Reshaping a minibinder against a Hyphomicrobiaceae thioesterase

A histidine sits between an alanine and a phenylalanine on a β-strand of the target, a thioesterase from Hyphomicrobiaceae. A 94-residue minibinder lays a strand of its own alongside, with helices and loops reaching to either side. Every structure and binding label here comes from computation, with no experiment behind it.

Target sequence: MVETSDIDLSVRAIYPFWSREKIRFGDVDRQNHVNNLVICEYIECSRVEMRDRCFPKFAEDKSLMWLIAHFEVSFQAALRYPGEVDVCCCVTRLGTKSYVLGHAVFRDTTCIATAKTTTVFCNSATYKSQAIPDELRGHLEDLMPRVS

Starting binder: SDDEEDEAEIEATLALMIKAAQLFLDRLQNAPPGGGNTRIVFSGILAVKGEIPPNDADVEDPTDEELEEFFDLVDRMSPERFQRLAEAGKRFFQ

Each step makes several changes, always in the binder, and is compared with the best design so far.

Step 1. Scoring K19E, G35S, R39K and E66D suggests essentially unchanged binding. Binder Lys39 keeps the salt bridge that arginine makes with target Glu72 and also packs against it, so either positive side chain seems to serve on this strand. Positions 19 and 66 make no lasting contact, and loop position 35 only grazes target Phe75 before and after. The starting design stays.

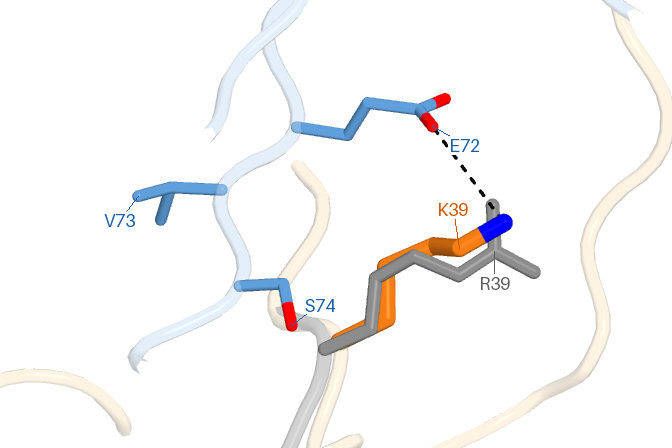
R39K beside target Glu72, Val73 and Ser74, with the old side chain gray, the new one orange and target residues blue. The close-ups each come from a single predicted structure, whose polar contacts are dashed; only those that persist from model to model count as bonds in the text.

Step 2. With F24L, I45F, D61S and F82I, predicted affinity falls far below the best design so far. Binder Leu24 keeps target Phe71 but loses Val73, Phe45 only brushes the Ala69 that isoleucine packs against, and Ile82 holds Tyr127 without Met65 or Leu67. In the loop, Ser61 trades a salt bridge to target Lys116 for contacts with Arg93 and Val100. These losses may add up, but their shares are unknown. The changes are dropped.

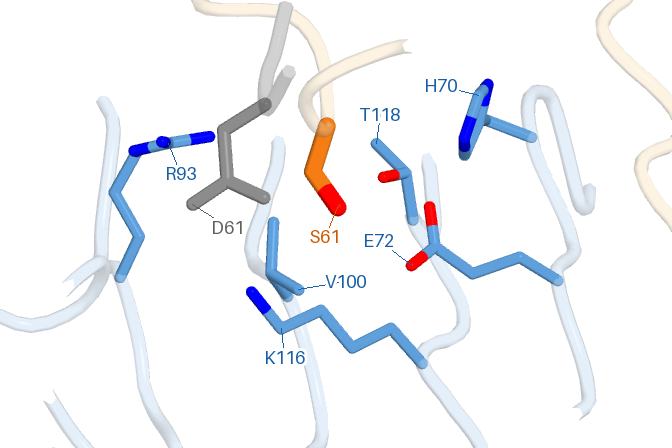
D61S with target His70, Glu72, Arg93, Val100, Lys116 and Thr118.

Step 3. Introducing F70K and Q94F sharply lowers the modelled affinity. Binder Phe70, in the third helix, covers target Leu67, Ala69 and Val120, whereas lysine makes no stable contact. A charged, flexible chain is a poor substitute for a ring on a hydrophobic patch, which plausibly contributes. At the binder's C-terminus, Phe94 touches the target only lightly, as glutamine does. Neither change is kept.

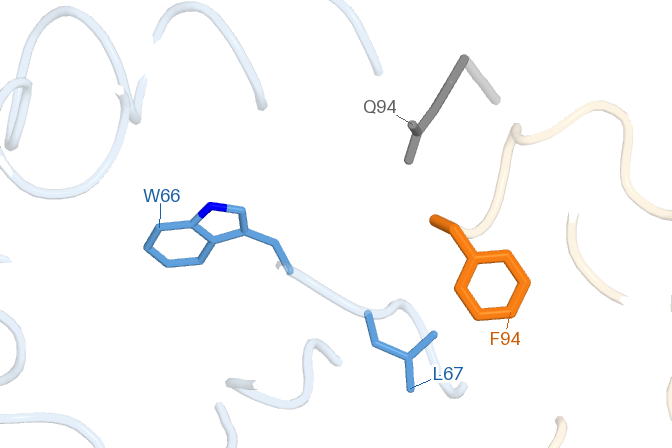
Q94F near target Trp66 and Leu67, with the old binder laid onto the new pose.

Step 4. The variant with T38S, I40Y, S43N and Q94N has a much lower predicted affinity. Binder positions 38 and 40 keep their backbone hydrogen bonds to target Phe75 and Val73, and Tyr40 adds packing on Phe75. Asn94 gains hydrogen bonds to target Glu44, Arg47 and Arg51. However, Asn43 lacks serine's hydrogen bond to target His70, binder Leu28 loses its bond to Asn36, and binder Asp61 ends up near the like-charged Glu72. Disturbance around the paired strands may outweigh the gains. The changes are discarded.

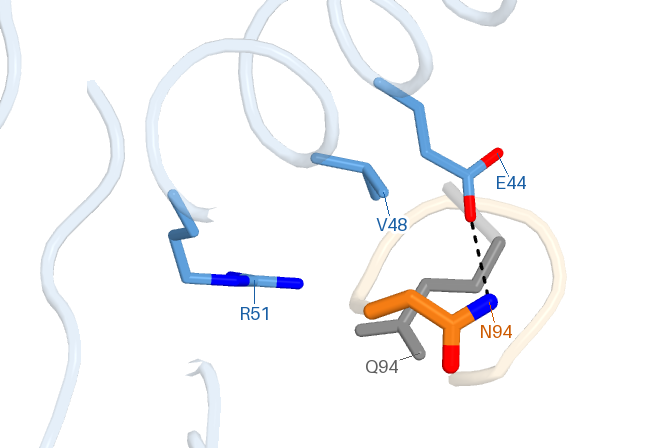
Q94N beside target Glu44, Val48 and Arg51, with the old binder laid onto the new pose.

Step 5. Once F71E and F82H are introduced, the design is predicted to bind more tightly. Binder Glu71, in the third helix, still packs on target Lys97, Val120 and Ser129 but leaves Ser98. An acid may suit the neighboring lysine, although no salt bridge appears. Binder His82 keeps only target Tyr127, while binder Phe92 gains Cys40. These mostly reduced contacts do not readily explain the improvement. This becomes the best design so far.

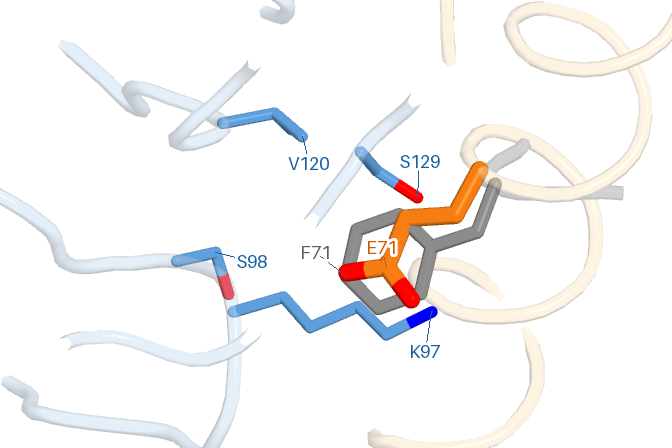
F71E with target Lys97, Ser98, Val120 and Ser129.

Step 6. Scoring T63Q, E71S, D75W and F92I suggests poorer binding. Binder Asp75 hydrogen-bonds to target Lys128 and Ser129; tryptophan gives up those bonds for packing along Thr126 to Lys128 and a bond to the Thr126 backbone. Ser71 bonds to target Ser129 but loses glutamate's packing. Ile92 preserves its predecessor's packing, and position 63 stays marginal. Binder Thr38 and Ser43 also lose their bonds to the target strand, so the cost may be spread widely. Nothing is retained.

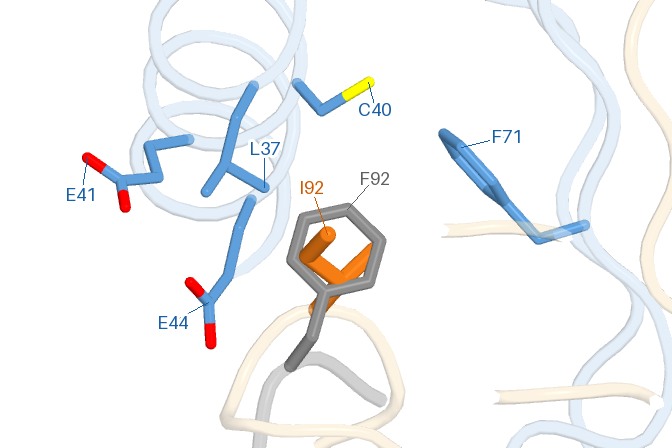
F92I with target Leu37, Cys40, Glu41, Glu44 and Phe71.

Step 7. For T13I and E71F, predicted affinity stays level with the best design so far. Binder position 13 is out of contact, and the restored Phe71 regains target Ser98 alongside Lys97, Val120 and Ser129. Since this reversal costs nothing evident, glutamate alone is unlikely to explain step 5. The design with Glu71 stays.

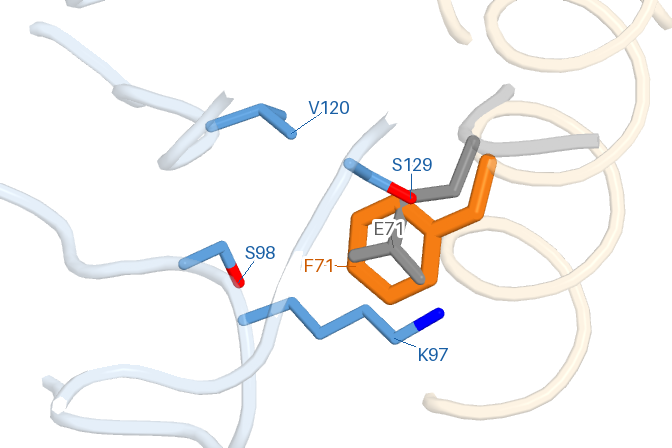
E71F with target Lys97, Ser98, Val120 and Ser129.

Step 8. Introducing G35F and H82N lowers the expected affinity. Binder Gly35 lightly touches target Phe75 through Ala78, and phenylalanine loses even that. Asn82 packs on target Tyr127, as histidine does. The loop may prefer a small residue, or position 82 a ring, but the contacts do not settle which. Both changes are dropped.

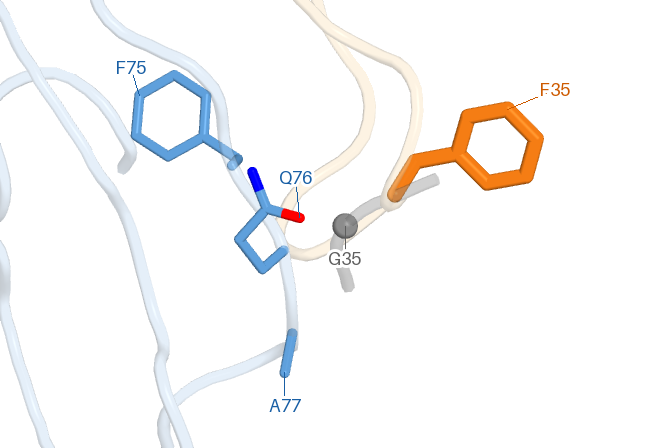
G35F near target Phe75, Gln76 and Ala77.

Step 9. The variant with D6E, H82F, G89Q and Q94N gains predicted affinity. In the binder's fourth helix, Phe82 spreads over target Met65, Leu67, Cys122 and Tyr127. Gln89 packs on target Ile68 and hydrogen-bonds to its backbone, where glycine offers no contact. Asn94 bonds to target Glu44 and, through its own backbone, to Arg47 and Arg51. Glu6 makes no contact. The broader interface probably helps, though no change is isolated, and Asn94 makes the same bonds in the poorly rated step 4. All four are carried forward as the best design so far.

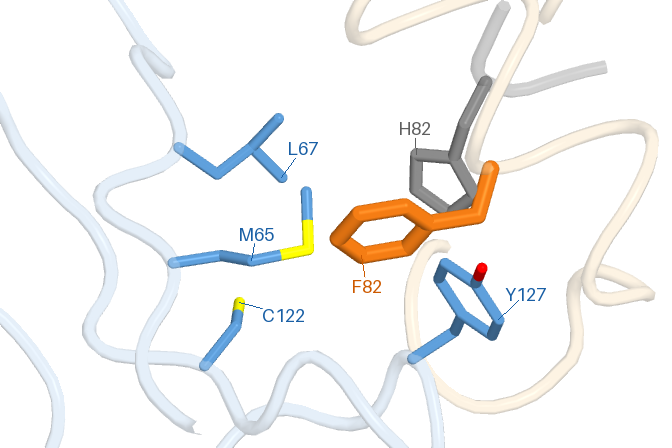
H82F with target Met65, Leu67, Cys122 and Tyr127.

Step 10. Once D61Q and Q89N are introduced, modelled binding is neither tighter nor weaker. Binder Gln61 replaces the salt bridge to target Lys116 with packing there and a hydrogen bond to Glu72, so that charge pair appears replaceable. The shorter amide of Asn89 still reaches the backbone of target Ile68. The step 9 design stays.

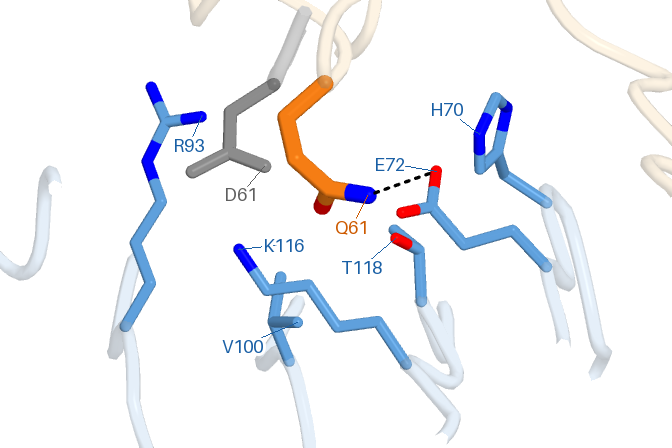
D61Q with target His70, Glu72, Arg93, Val100, Lys116 and Thr118.

Step 11. Scoring S43G and E71A suggests weaker binding. Without a side chain, binder Gly43 loses both the hydrogen bond and the packing with target His70. Ala71 barely reaches target Lys97 and Val120 and cannot bond to Ser98 as glutamate does in this design. Both changes strip away contact, so either could be responsible. Neither is kept.

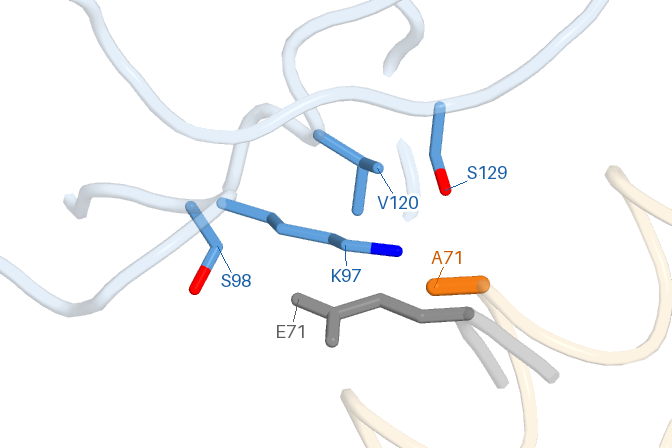
E71A with target Lys97, Ser98, Val120 and Ser129.

Step 12. With I40V, G44S, V74A and R91E, predicted affinity declines from the best design so far. Binder Val40 and Ser44 keep their backbone bonds to target Val73 and Ala69. Ala74 loses valine's packing on target Leu67, and Glu91 loses arginine's faint contact with Leu37 and Glu44. Thinner hydrophobic cover, or a new acid near target Glu44, could account for the decline. The set is discarded.

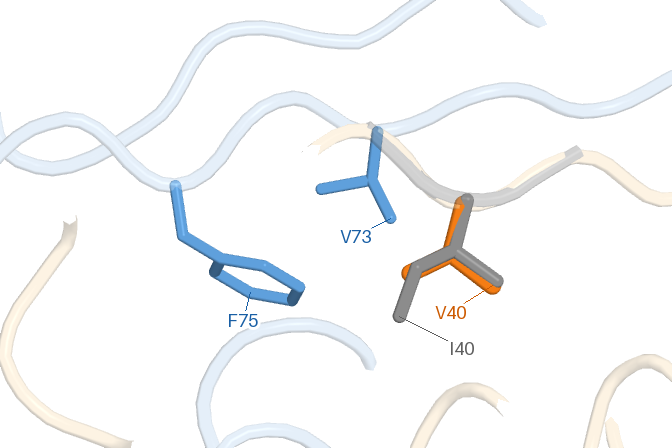
I40V beside target Val73 and Phe75.

Step 13. Introducing L67V, A86T, Q89M and N94A leaves the modelled affinity about where it is. Binder Met89 exchanges the hydrogen bond to target Ile68 for packing on Leu67. Ala94 keeps packing on target Glu44 and a backbone bond to Arg47, but loses the other bonds. Binder Val67 withdraws from target Ser98, while Thr86 settles on Met65. New packing may offset the lost polar contacts. The step 9 design stays.

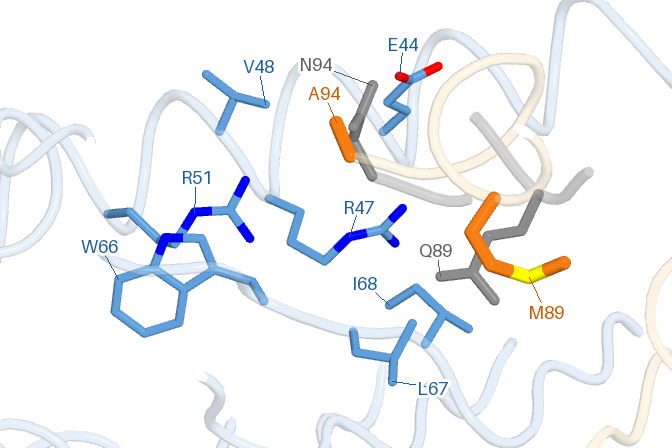
N94A and Q89M with target Glu44, Arg47, Val48, Arg51, Trp66, Leu67 and Ile68.

Step 14. The variant with P79E and L85Y maintains its predicted affinity. Both fourth-helix positions keep their packing and add a hydrogen bond: binder Glu79 to target Tyr127, and binder Tyr85 to the Ile68 backbone. Such bonds may only repay the cost of displacing water. The changes are not adopted.

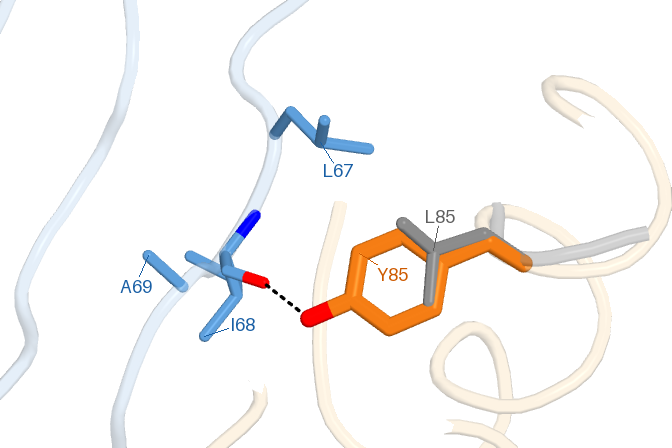
L85Y with target Leu67, Ile68 and Ala69.

Step 15. Once A8E and P62F are introduced, expected binding is much the same. Binder position 8 remains out of contact. Loop residue Phe62 keeps proline's backbone bond to target Arg93 and adds packing on His70, so there seems to be room for a ring but little reward. Neither change is carried forward.

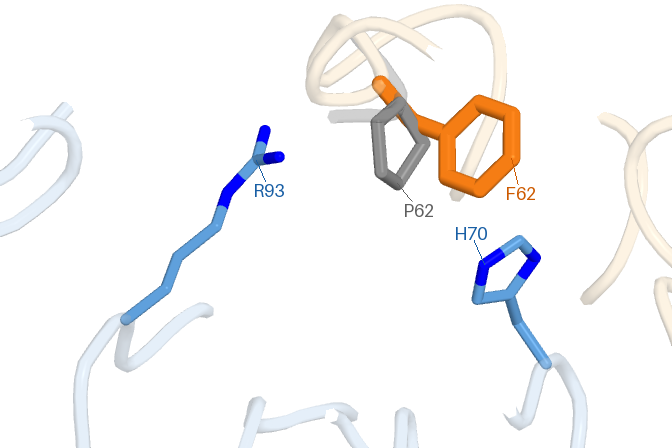
P62F beside target His70 and Arg93.

Step 16. Scoring A31R, P32T, F42N and P62D suggests far poorer binding. Binder Arg31 loses alanine's backbone bond to target Asn36, and Thr32 loses proline's slight contact there. Asn42 keeps the strand bond to target Phe71 but no longer packs on Ile68 or His70. Asp62 gains a salt bridge to target Lys116, which does not rescue the design. A loosened loop or a polar residue beside hydrophobic surface may be the cause. All four are dropped.

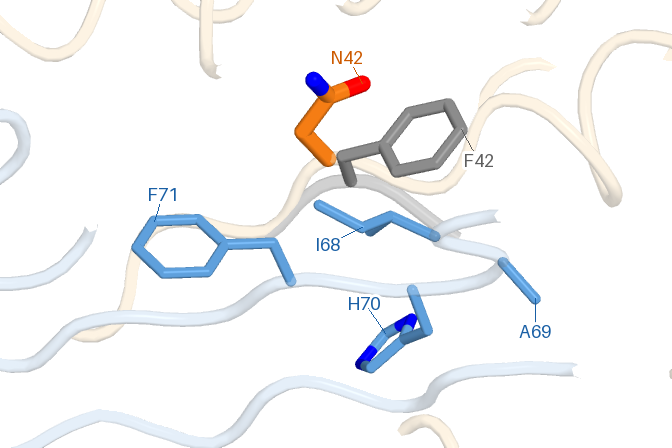
F42N with target Ile68, Ala69, His70 and Phe71.

Step 17. For F42M and F82H, predicted affinity shows no real departure from the best design so far. Binder Met42 keeps the backbone bond to target Phe71 and loses the same packing as asparagine, so that loss alone is unlikely to explain step 16. Binder His82 again holds only target Tyr127, while binder Arg91 gains a salt bridge to Glu41 that may compensate. The changes are not kept.

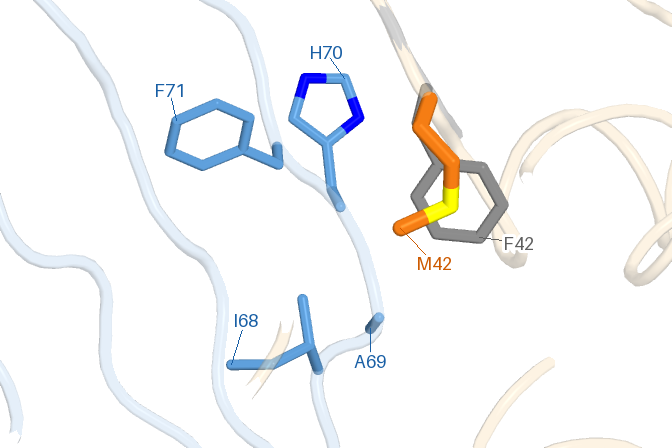
F42M with target Ile68, Ala69, His70 and Phe71.

The best design overall comes from step 9. It differs from the start by D6E, F71E, G89Q and Q94N, with position 82 back at phenylalanine. It is predicted to bind better than the start, and its interface is modelled with confidence.

Final binder: SDDEEEEAEIEATLALMIKAAQLFLDRLQNAPPGGGNTRIVFSGILAVKGEIPPNDADVEDPTDEELEEFEDLVDRMSPERFQRLAEAQKRFFN

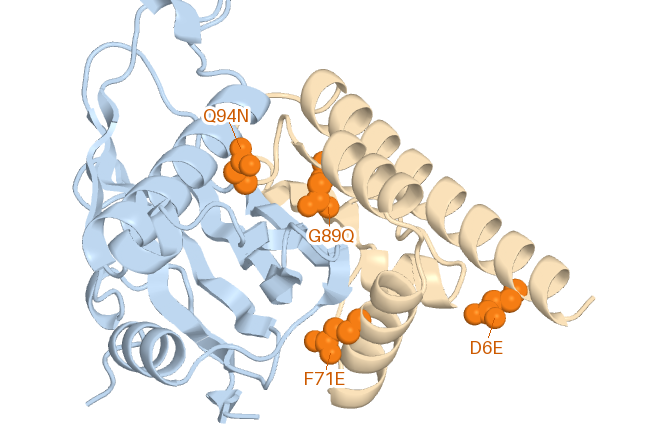
The final complex, with the target pale blue, the binder pale orange and side chains that differ from the start shown as orange spheres.

The predictions favor a binder whose residues 37 to 45 pair, backbone to backbone, with the target strand from Ala69 to Phe75. Along that stretch they favor a positive side chain at 39 for target Glu72, a hydrophobic one at 42, and serine at 43 for target His70. Beside it, binder Phe24 and Leu28 cover target Phe71, Val73 and Phe75, while binder Phe70 and Val74 cover the patch around target Leu67.

Further out, the favored designs keep binder Asp75 against target Lys128 and Ser129, glutamate or phenylalanine at 71 to reach Lys97 and Val120, and phenylalanine or histidine at 82 against Tyr127. Amides at binder positions 89 and 94 bond to target Ile68 and Glu44, though other side chains are tolerated.

Because changes come in groups, the cautions are inferences. The predictions disfavor sets that put a charge at binder position 70, shrink 24, 71 or 74, remove the hydroxyl at 43, or add bulk at 31 or 35. An extra hydrogen bond or salt bridge is no guarantee of better predicted binding.